# Fitting a minibinder to a bacterial DUF1330 protein

The target was a bacterial DUF1330 domain-containing protein: MSKAYWVVRVSVKDEQGYPEYLAAAGAAFKQFGAKFIVRGGKFDLMEGSARERNVVVEFKDRTTAFACYESPEYRAAKAIRQKYADADLIIIDGAAD

The starting design was a 63-residue minibinder: SSPAEDAAEIARLEGVVADQNQTKREVRAAGLDPSIPTPTMIYDEVEIRIVRRRLRQLRRRQQ

Predicted starting complex, target first:
């Protein structure tokens, strides 16, 4: 059984509105035991293109990563995020343990 | 937004700040430096700065 991850690339379009998303999403992340192993850190674009913020969230397994995304709490947060930001979000399995 | 909507948002954003401060206290109590990010911190310093900026704006509107 392996861990699973959200890999998210984000462009914040409205910094005044974005805090509403942060408040709503925080509750979901705490509920599902999210661990932010990459969180908007400095990065270097080596090839291709990138968004301004890059996030990797670790969950204990694939079931939990999907449950967080599909939860009522995160669905509400997603609706808010989509007003204030553009994001590319994938859920991906970690390497075998 | 209405004054009631602003007041509700202020309360939610105060909650974000309080949660971050509580996590930092827990990190410090564990003997770690809370200025160094850990995976249990669900907000980064940029995010908290944006939240605090928004709180100042909303509080001014309530005056």
């Amino acid at each position: 059984m392996s861990k699973a991850y959200w890999v998210v690339r984000v462009s914040v379009k409205d910094e005044q509105g974005y805090p509403e998303y942060l408040a709503a999403a925080g509750a979901a992340f705490k509920q599902f035991g999210a661990k932010f192993i990459v969180r908007g850190g400095k990065f270097d674009l080596m090839e291709g293109s990138a968004r301004e913020r890059n996030v990797v969230v670790e969950f204990k397994d694939r079931t939990t990563a999907f449950a967080c995304y599909e939860s009522p709490e995160y669905r509400a947060a997603k609706a808010i995020r989509q007003k204030y930001a553009d994001a590319d979000l994938i859920i991906i399995d970690g390497a075998a343990d | 937004s209405s004054p009631a909507e602003d007041a509700a948002e202020i309360a939610r954003l105060e909650g974000v700040v309080a949660d971050q401060n509580q996590t930092k206290r827990e990190v410090r109590a564990a003997g770690l430096d809370p200025s160094i990010p850990t995976p249990t911190m669900i907000y980064d310093e940029v995010e908290i700065r944006i939240v605090r900026r928004r709180l100042r704006q909303l509080r001014r509107r309530q005056q």

The site combined a helical face of the target, including Pro19, Leu22, Ala23 and Gly26, with strands carrying Phe36, Arg39 and Arg53. The binder met it with two helices and the loop between them. Every structure and outcome here was computed, and none was tested by experiment. Each mutant was built on the working design, the best so far, and compared with it.

## Charged side chains on the helices

E9P+E47R made the binder far less likely to bind, by the model. Binder Glu9 had rested against the target's like-charged Glu20, while Glu47 had touched target Leu22 and formed a salt bridge with Arg53. The mutant could not be placed reliably. Proline may have disrupted helix 1, and arginine may have repelled target Arg53, but the two effects could not be separated.

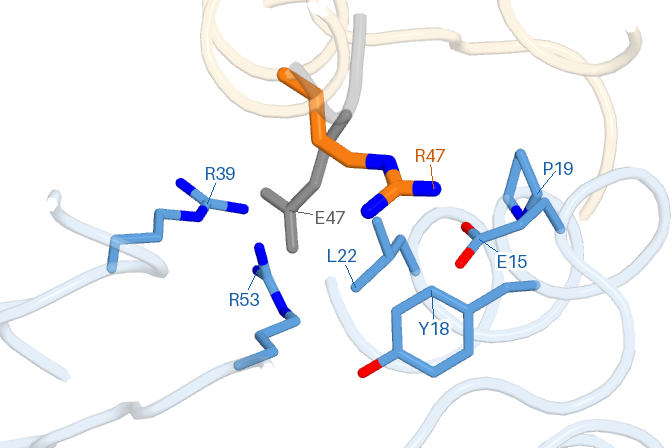
E47R near target Leu22, Arg39 and Arg53, with the old side chain in gray, the new one in orange and target residues in blue. The close-ups each come from a single predicted structure, whose polar contacts are dashed; the description keeps to bonds found in a majority of the models.

R54N ranked far worse. In helix 2, Arg54 had lain against target Gln16 and Pro19 and hydrogen-bonded to the Gln16 backbone. With asparagine, no dependable binding mode emerged. The much shorter side chain probably could not span the same distance.

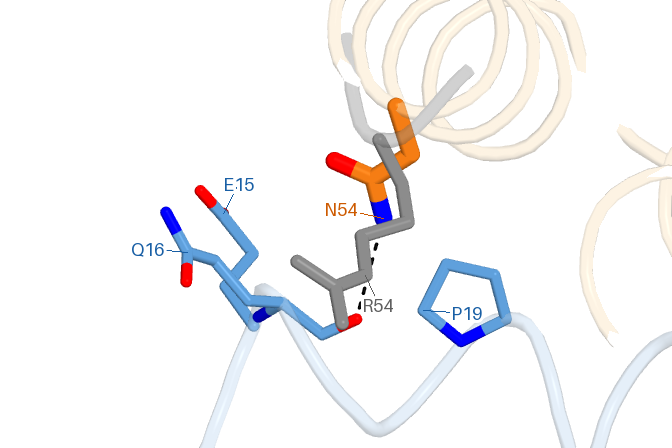
R54N beside target Glu15, Gln16 and Pro19.

E47D was predicted to be harmful. Aspartate kept the charge and the contact with target Leu22, but no longer reached target Arg53. Binder Asp44 lost its own salt bridge to that arginine too. Charge alone apparently did not suffice, and glutamate's extra methylene seemed necessary to position it.

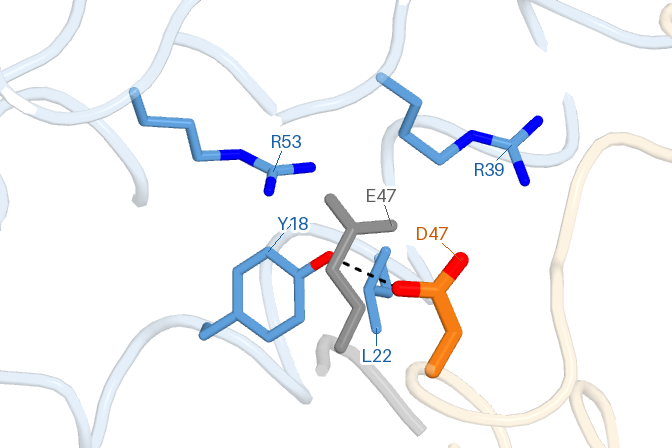
E47D among target Tyr18, Leu22, Arg39 and Arg53.

## The loop and its flanking helices

R12H+M41K ranked far worse. Arg12, in helix 1, had only grazed target Ala23, and Met41, in the loop, had only brushed target Phe36. Yet the mutant had no trustworthy placement on the target. Such faint contacts did not explain the loss, and neither substitution could be singled out.

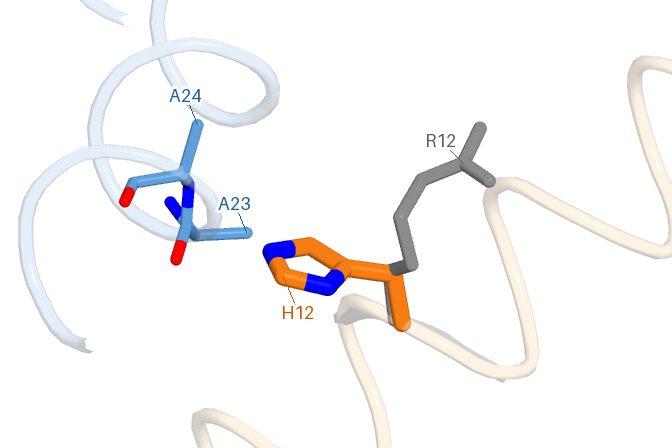
R12H near target Ala23 and Ala24, with the mutant laid onto the earlier design's pose.

V17I+T38V was predicted to be helpful and became the working design. Neither position 17 in helix 1 nor position 38 in the loop touched the target consistently, before or after, so direct contacts offered no explanation. Both substitutions added hydrophobic character and might have steadied the binder's own fold, though their separate contributions were unknown.

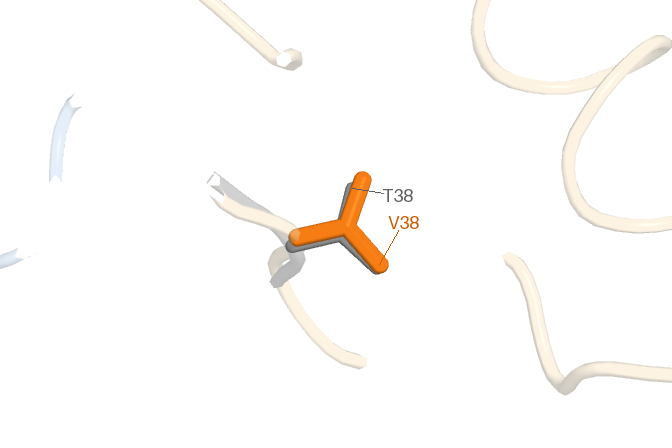
T38V, with no target residue close enough to be drawn.

I50M made the binder more likely to bind, by the model, and was carried forward. In helix 2, Ile50 had contacted target Glu15 and Pro19. Methionine kept Glu15 and traded Pro19 for Val12 and Tyr18, suggesting that a longer, unbranched side chain suited this hydrophobic patch. Contacts around target Arg39 also changed: it gained hydrogen bonds from the backbone of binder Met41 and Tyr43, while losing one from Ile42 and a salt bridge with Glu47.

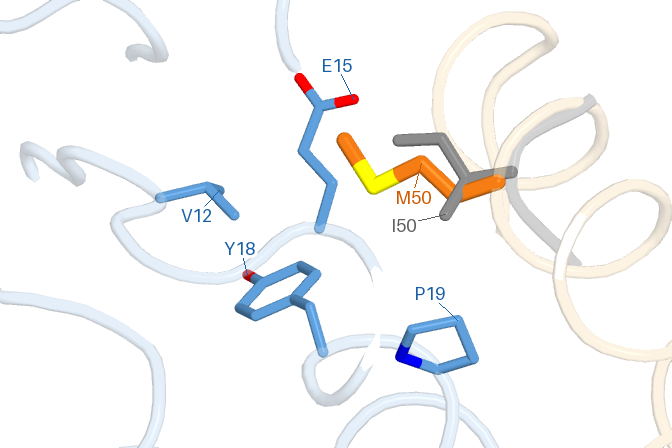
I50M against target Val12, Glu15, Tyr18 and Pro19.

I42D+M50I ranked far worse. Loop residue Ile42 had nestled against target Gly26, Lys30 and Phe36, whereas aspartate merely skimmed Arg39. Binder Tyr43 also lost its hold on target Leu22. Restoring Ile50 gave up target Val12 and undid the previous gain, so the reversion probably shared responsibility with the charge placed on a largely nonpolar surface.

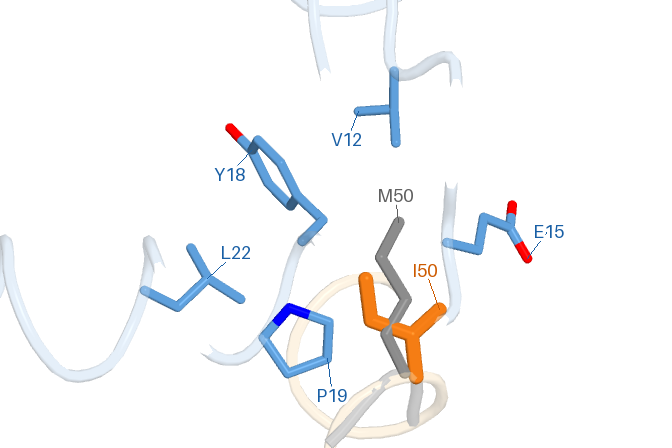
M50I beside target Val12, Glu15, Tyr18, Pro19 and Leu22.

## Along the target's helical face

L13I+R54K was predicted to be very harmful. In helix 1, isoleucine touched target Pro19 just as Leu13 had. Lys54 still met target Gln16, but lacked arginine's backbone hydrogen bond and its contact with Pro19. Together with R54N, this suggested a need for arginine's length and guanidinium group, although a cost from Ile13 could not be excluded.

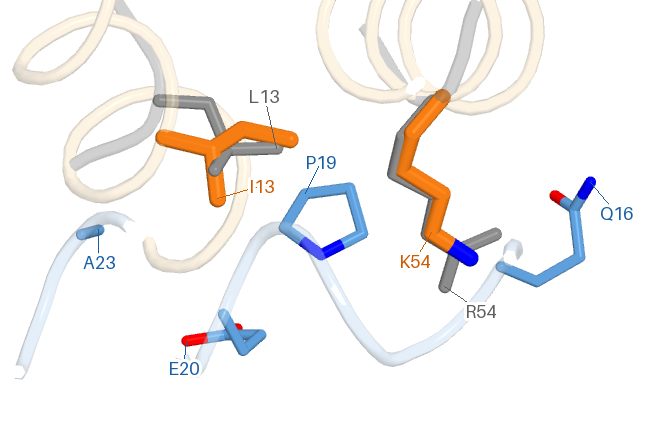
R54K and L13I around target Gln16, Pro19, Glu20 and Ala23.

L13A was predicted to be harmless, but brought no gain and was not kept. Alanine gave up Leu13's contact with target Pro19, while binder Arg12 picked up a salt bridge to target Glu20. Either the leucine contributed little or the new charge pair made up for it.

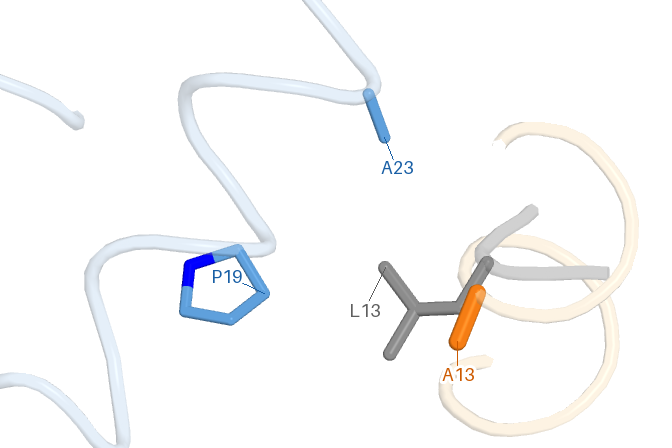
L13A facing target Pro19 and Ala23.

With M41I, the binder was far less likely to bind, by the model. The backbone of Met41 had hydrogen-bonded to target Arg39. Isoleucine instead lay along target Lys35, Phe36 and Ile37, and binder Pro39 lost both its Lys35 contact and its backbone hydrogen bond with Phe36. The branched side chain seemed to gain its contacts by displacing the loop from the strand.

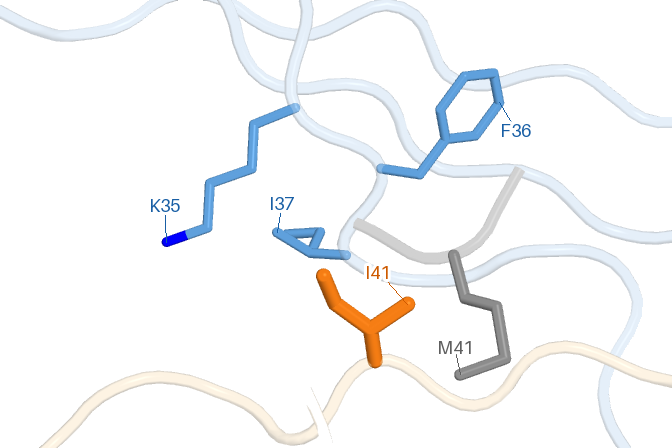
M41I beside target Lys35, Phe36 and Ile37, with the old binder laid onto the new pose.

R12Y ranked far worse. Where Arg12 had hardly reached target Ala23, tyrosine spread across Leu22, Ala23 and Gly26. Meanwhile, binder Val16 left target Ala23, Asp19 lost its salt bridge to target Lys30, and Pro39 left target Lys35. Accommodating the ring apparently shifted the binder at the expense of existing contacts.

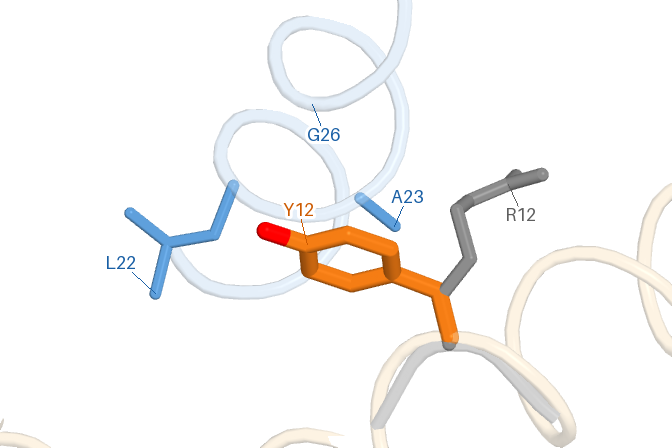
R12Y against target Leu22, Ala23 and Gly26, with the old binder laid onto the new pose.

Y43L was predicted to be harmful. Loop residue Tyr43 had leaned on target Leu22, hydrogen-bonded to that residue's backbone, and used its own backbone to bond with target Arg39. Leucine retained only the nonpolar contact, and binder Ile42 slipped off target Gly26. The position seemed to need tyrosine's reach and hydroxyl as well as hydrophobic bulk.

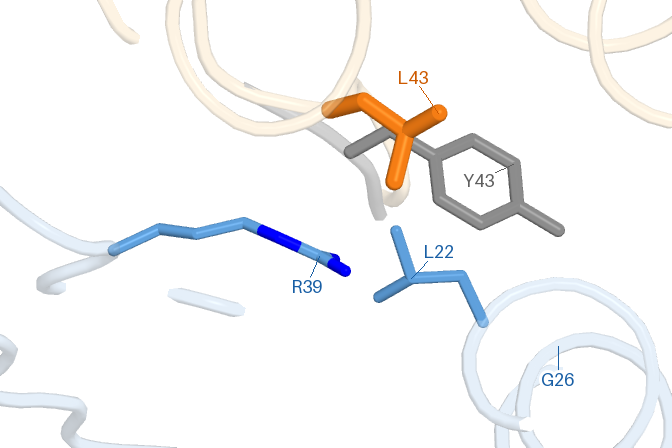
Y43L among target Leu22, Gly26 and Arg39.

V51F left the binder far less likely to bind, by the model. Val51, in helix 2, had sat against target Pro19, and phenylalanine extended that contact to Leu22 and Ala23. However, binder Leu13, Asp19 and Pro39 lost contacts with target Pro19, Lys30 and Lys35, respectively. The ring probably acted as a wedge in an already close fit.

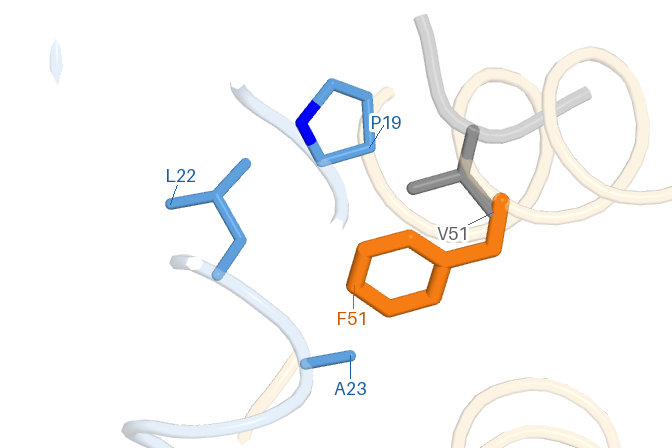
V51F against target Pro19, Leu22 and Ala23.

## Around Pro19 and the charged residues

D44S ranked worse. Loop residue Asp44 had rested on target Arg39 and formed a salt bridge with target Arg53, but serine made only glancing contact with either. Binder Tyr43 also lost its hydrogen bond to target Leu22, and Met50 left target Tyr18. A negative charge beside the two arginines probably helped hold this whole stretch in place.

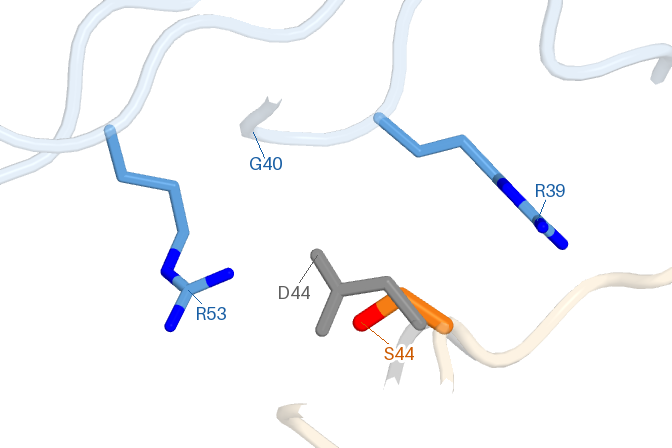
D44S near target Arg39, Gly40 and Arg53.

V51I was predicted to be harmful. Isoleucine kept valine's contact with target Pro19 and added Leu22, with no other contact changes to explain the decline. Alongside the larger penalty for phenylalanine, this suggested that the space had little room for even one more carbon.

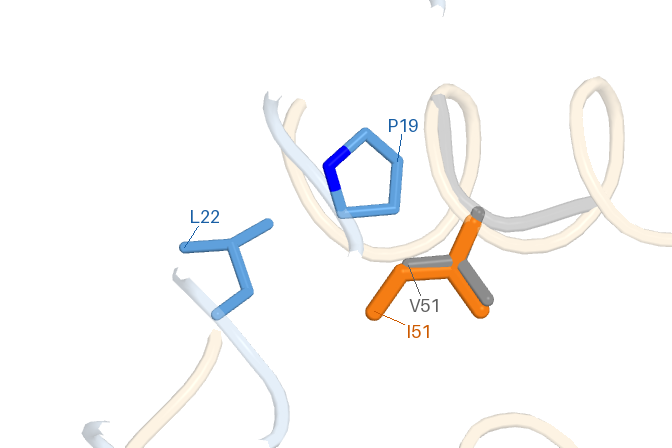
V51I beside target Pro19 and Leu22.

D44H+M50K ranked far worse, and the model could not settle on a credible complex. Histidine removed the acid that had paired with target Arg53, while lysine put a charge where Met50 had met target Val12, Glu15 and Tyr18. Both were plausible liabilities given the earlier mutants, but their shares were unknown.

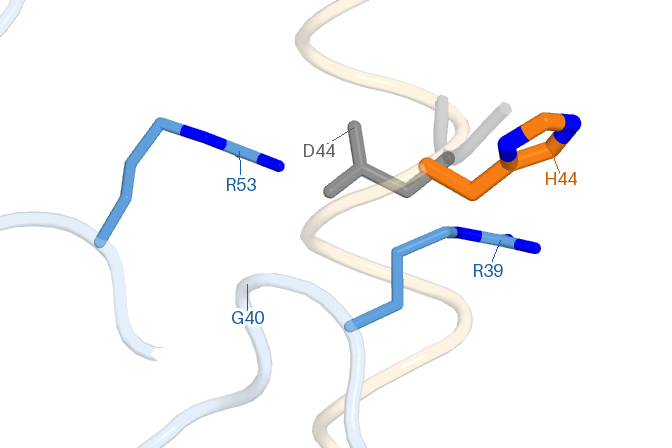
D44H near target Arg39, Gly40 and Arg53, with the mutant laid onto the earlier design's pose.

E9Q+D19V ranked about the same and was not adopted. In helix 1, Gln9 still touched target Glu20 without Glu9's like charge, while Val19 gave up Asp19's salt bridge to target Lys30. Target Arg39 also swapped backbone hydrogen bonds from binder Met41 and Tyr43 for one from Ile42 and a salt bridge with Glu47. The effects may have cancelled, or each may have been small.

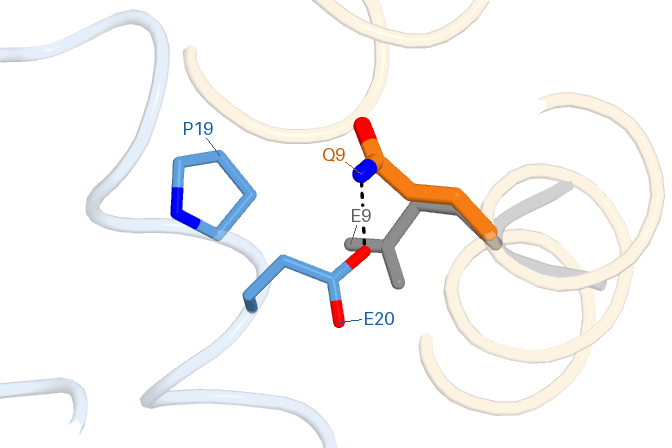
E9Q beside target Pro19 and Glu20.

## What the target wants

The best design overall carried V17I+T38V+I50M. It ranked far better than the starting design, and its interface was predicted with confidence.

Its sequence was: SSPAEDAAEIARLEGVIADQNQTKREVRAAGLDPSIPVPTMIYDEVEIRMVRRRLRQLRRRQQ

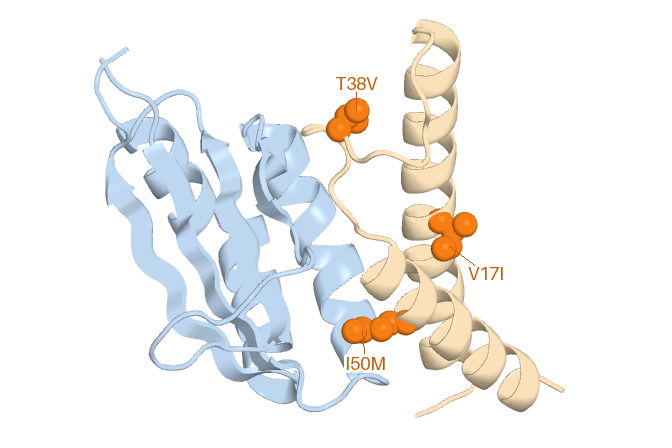
The whole final complex, with the target in pale blue, the binder in pale orange and side chains that differ from the start as orange spheres.

The predictions favored an interface carried mainly by the binder's loop and helix 2. In the loop, that meant Pro39 paired with the backbone of target Phe36, methionine over isoleucine at 41, and a tyrosine at 43 to contact and hydrogen-bond with target Leu22. A hydrophobic residue at 42 appeared to suit target Gly26 and Phe36, though it was never changed alone. Target Arg53 called for acids at binder positions 44 and 47, with glutamate's length at 47.

Further along helix 2, the model preferred flexible methionine at 50 for target Val12 and Tyr18, compact valine at 51 for target Pro19, and arginine at 54 for the backbone of target Gln16. Helix 1 tolerated alanine at 13 and the combined loss of its acids at 9 and 19. Ile17 and Val38 were favored as a pair, without steady target contacts.

The changes to avoid, by these predictions, were shortening or neutralizing the partners of target Arg53, replacing binder Tyr43 or Arg54, and adding bulk at 51 or a ring at 12. Several mutants touched more of the target at the substituted position and still ranked worse, so a new contact was best judged alongside whatever it displaced.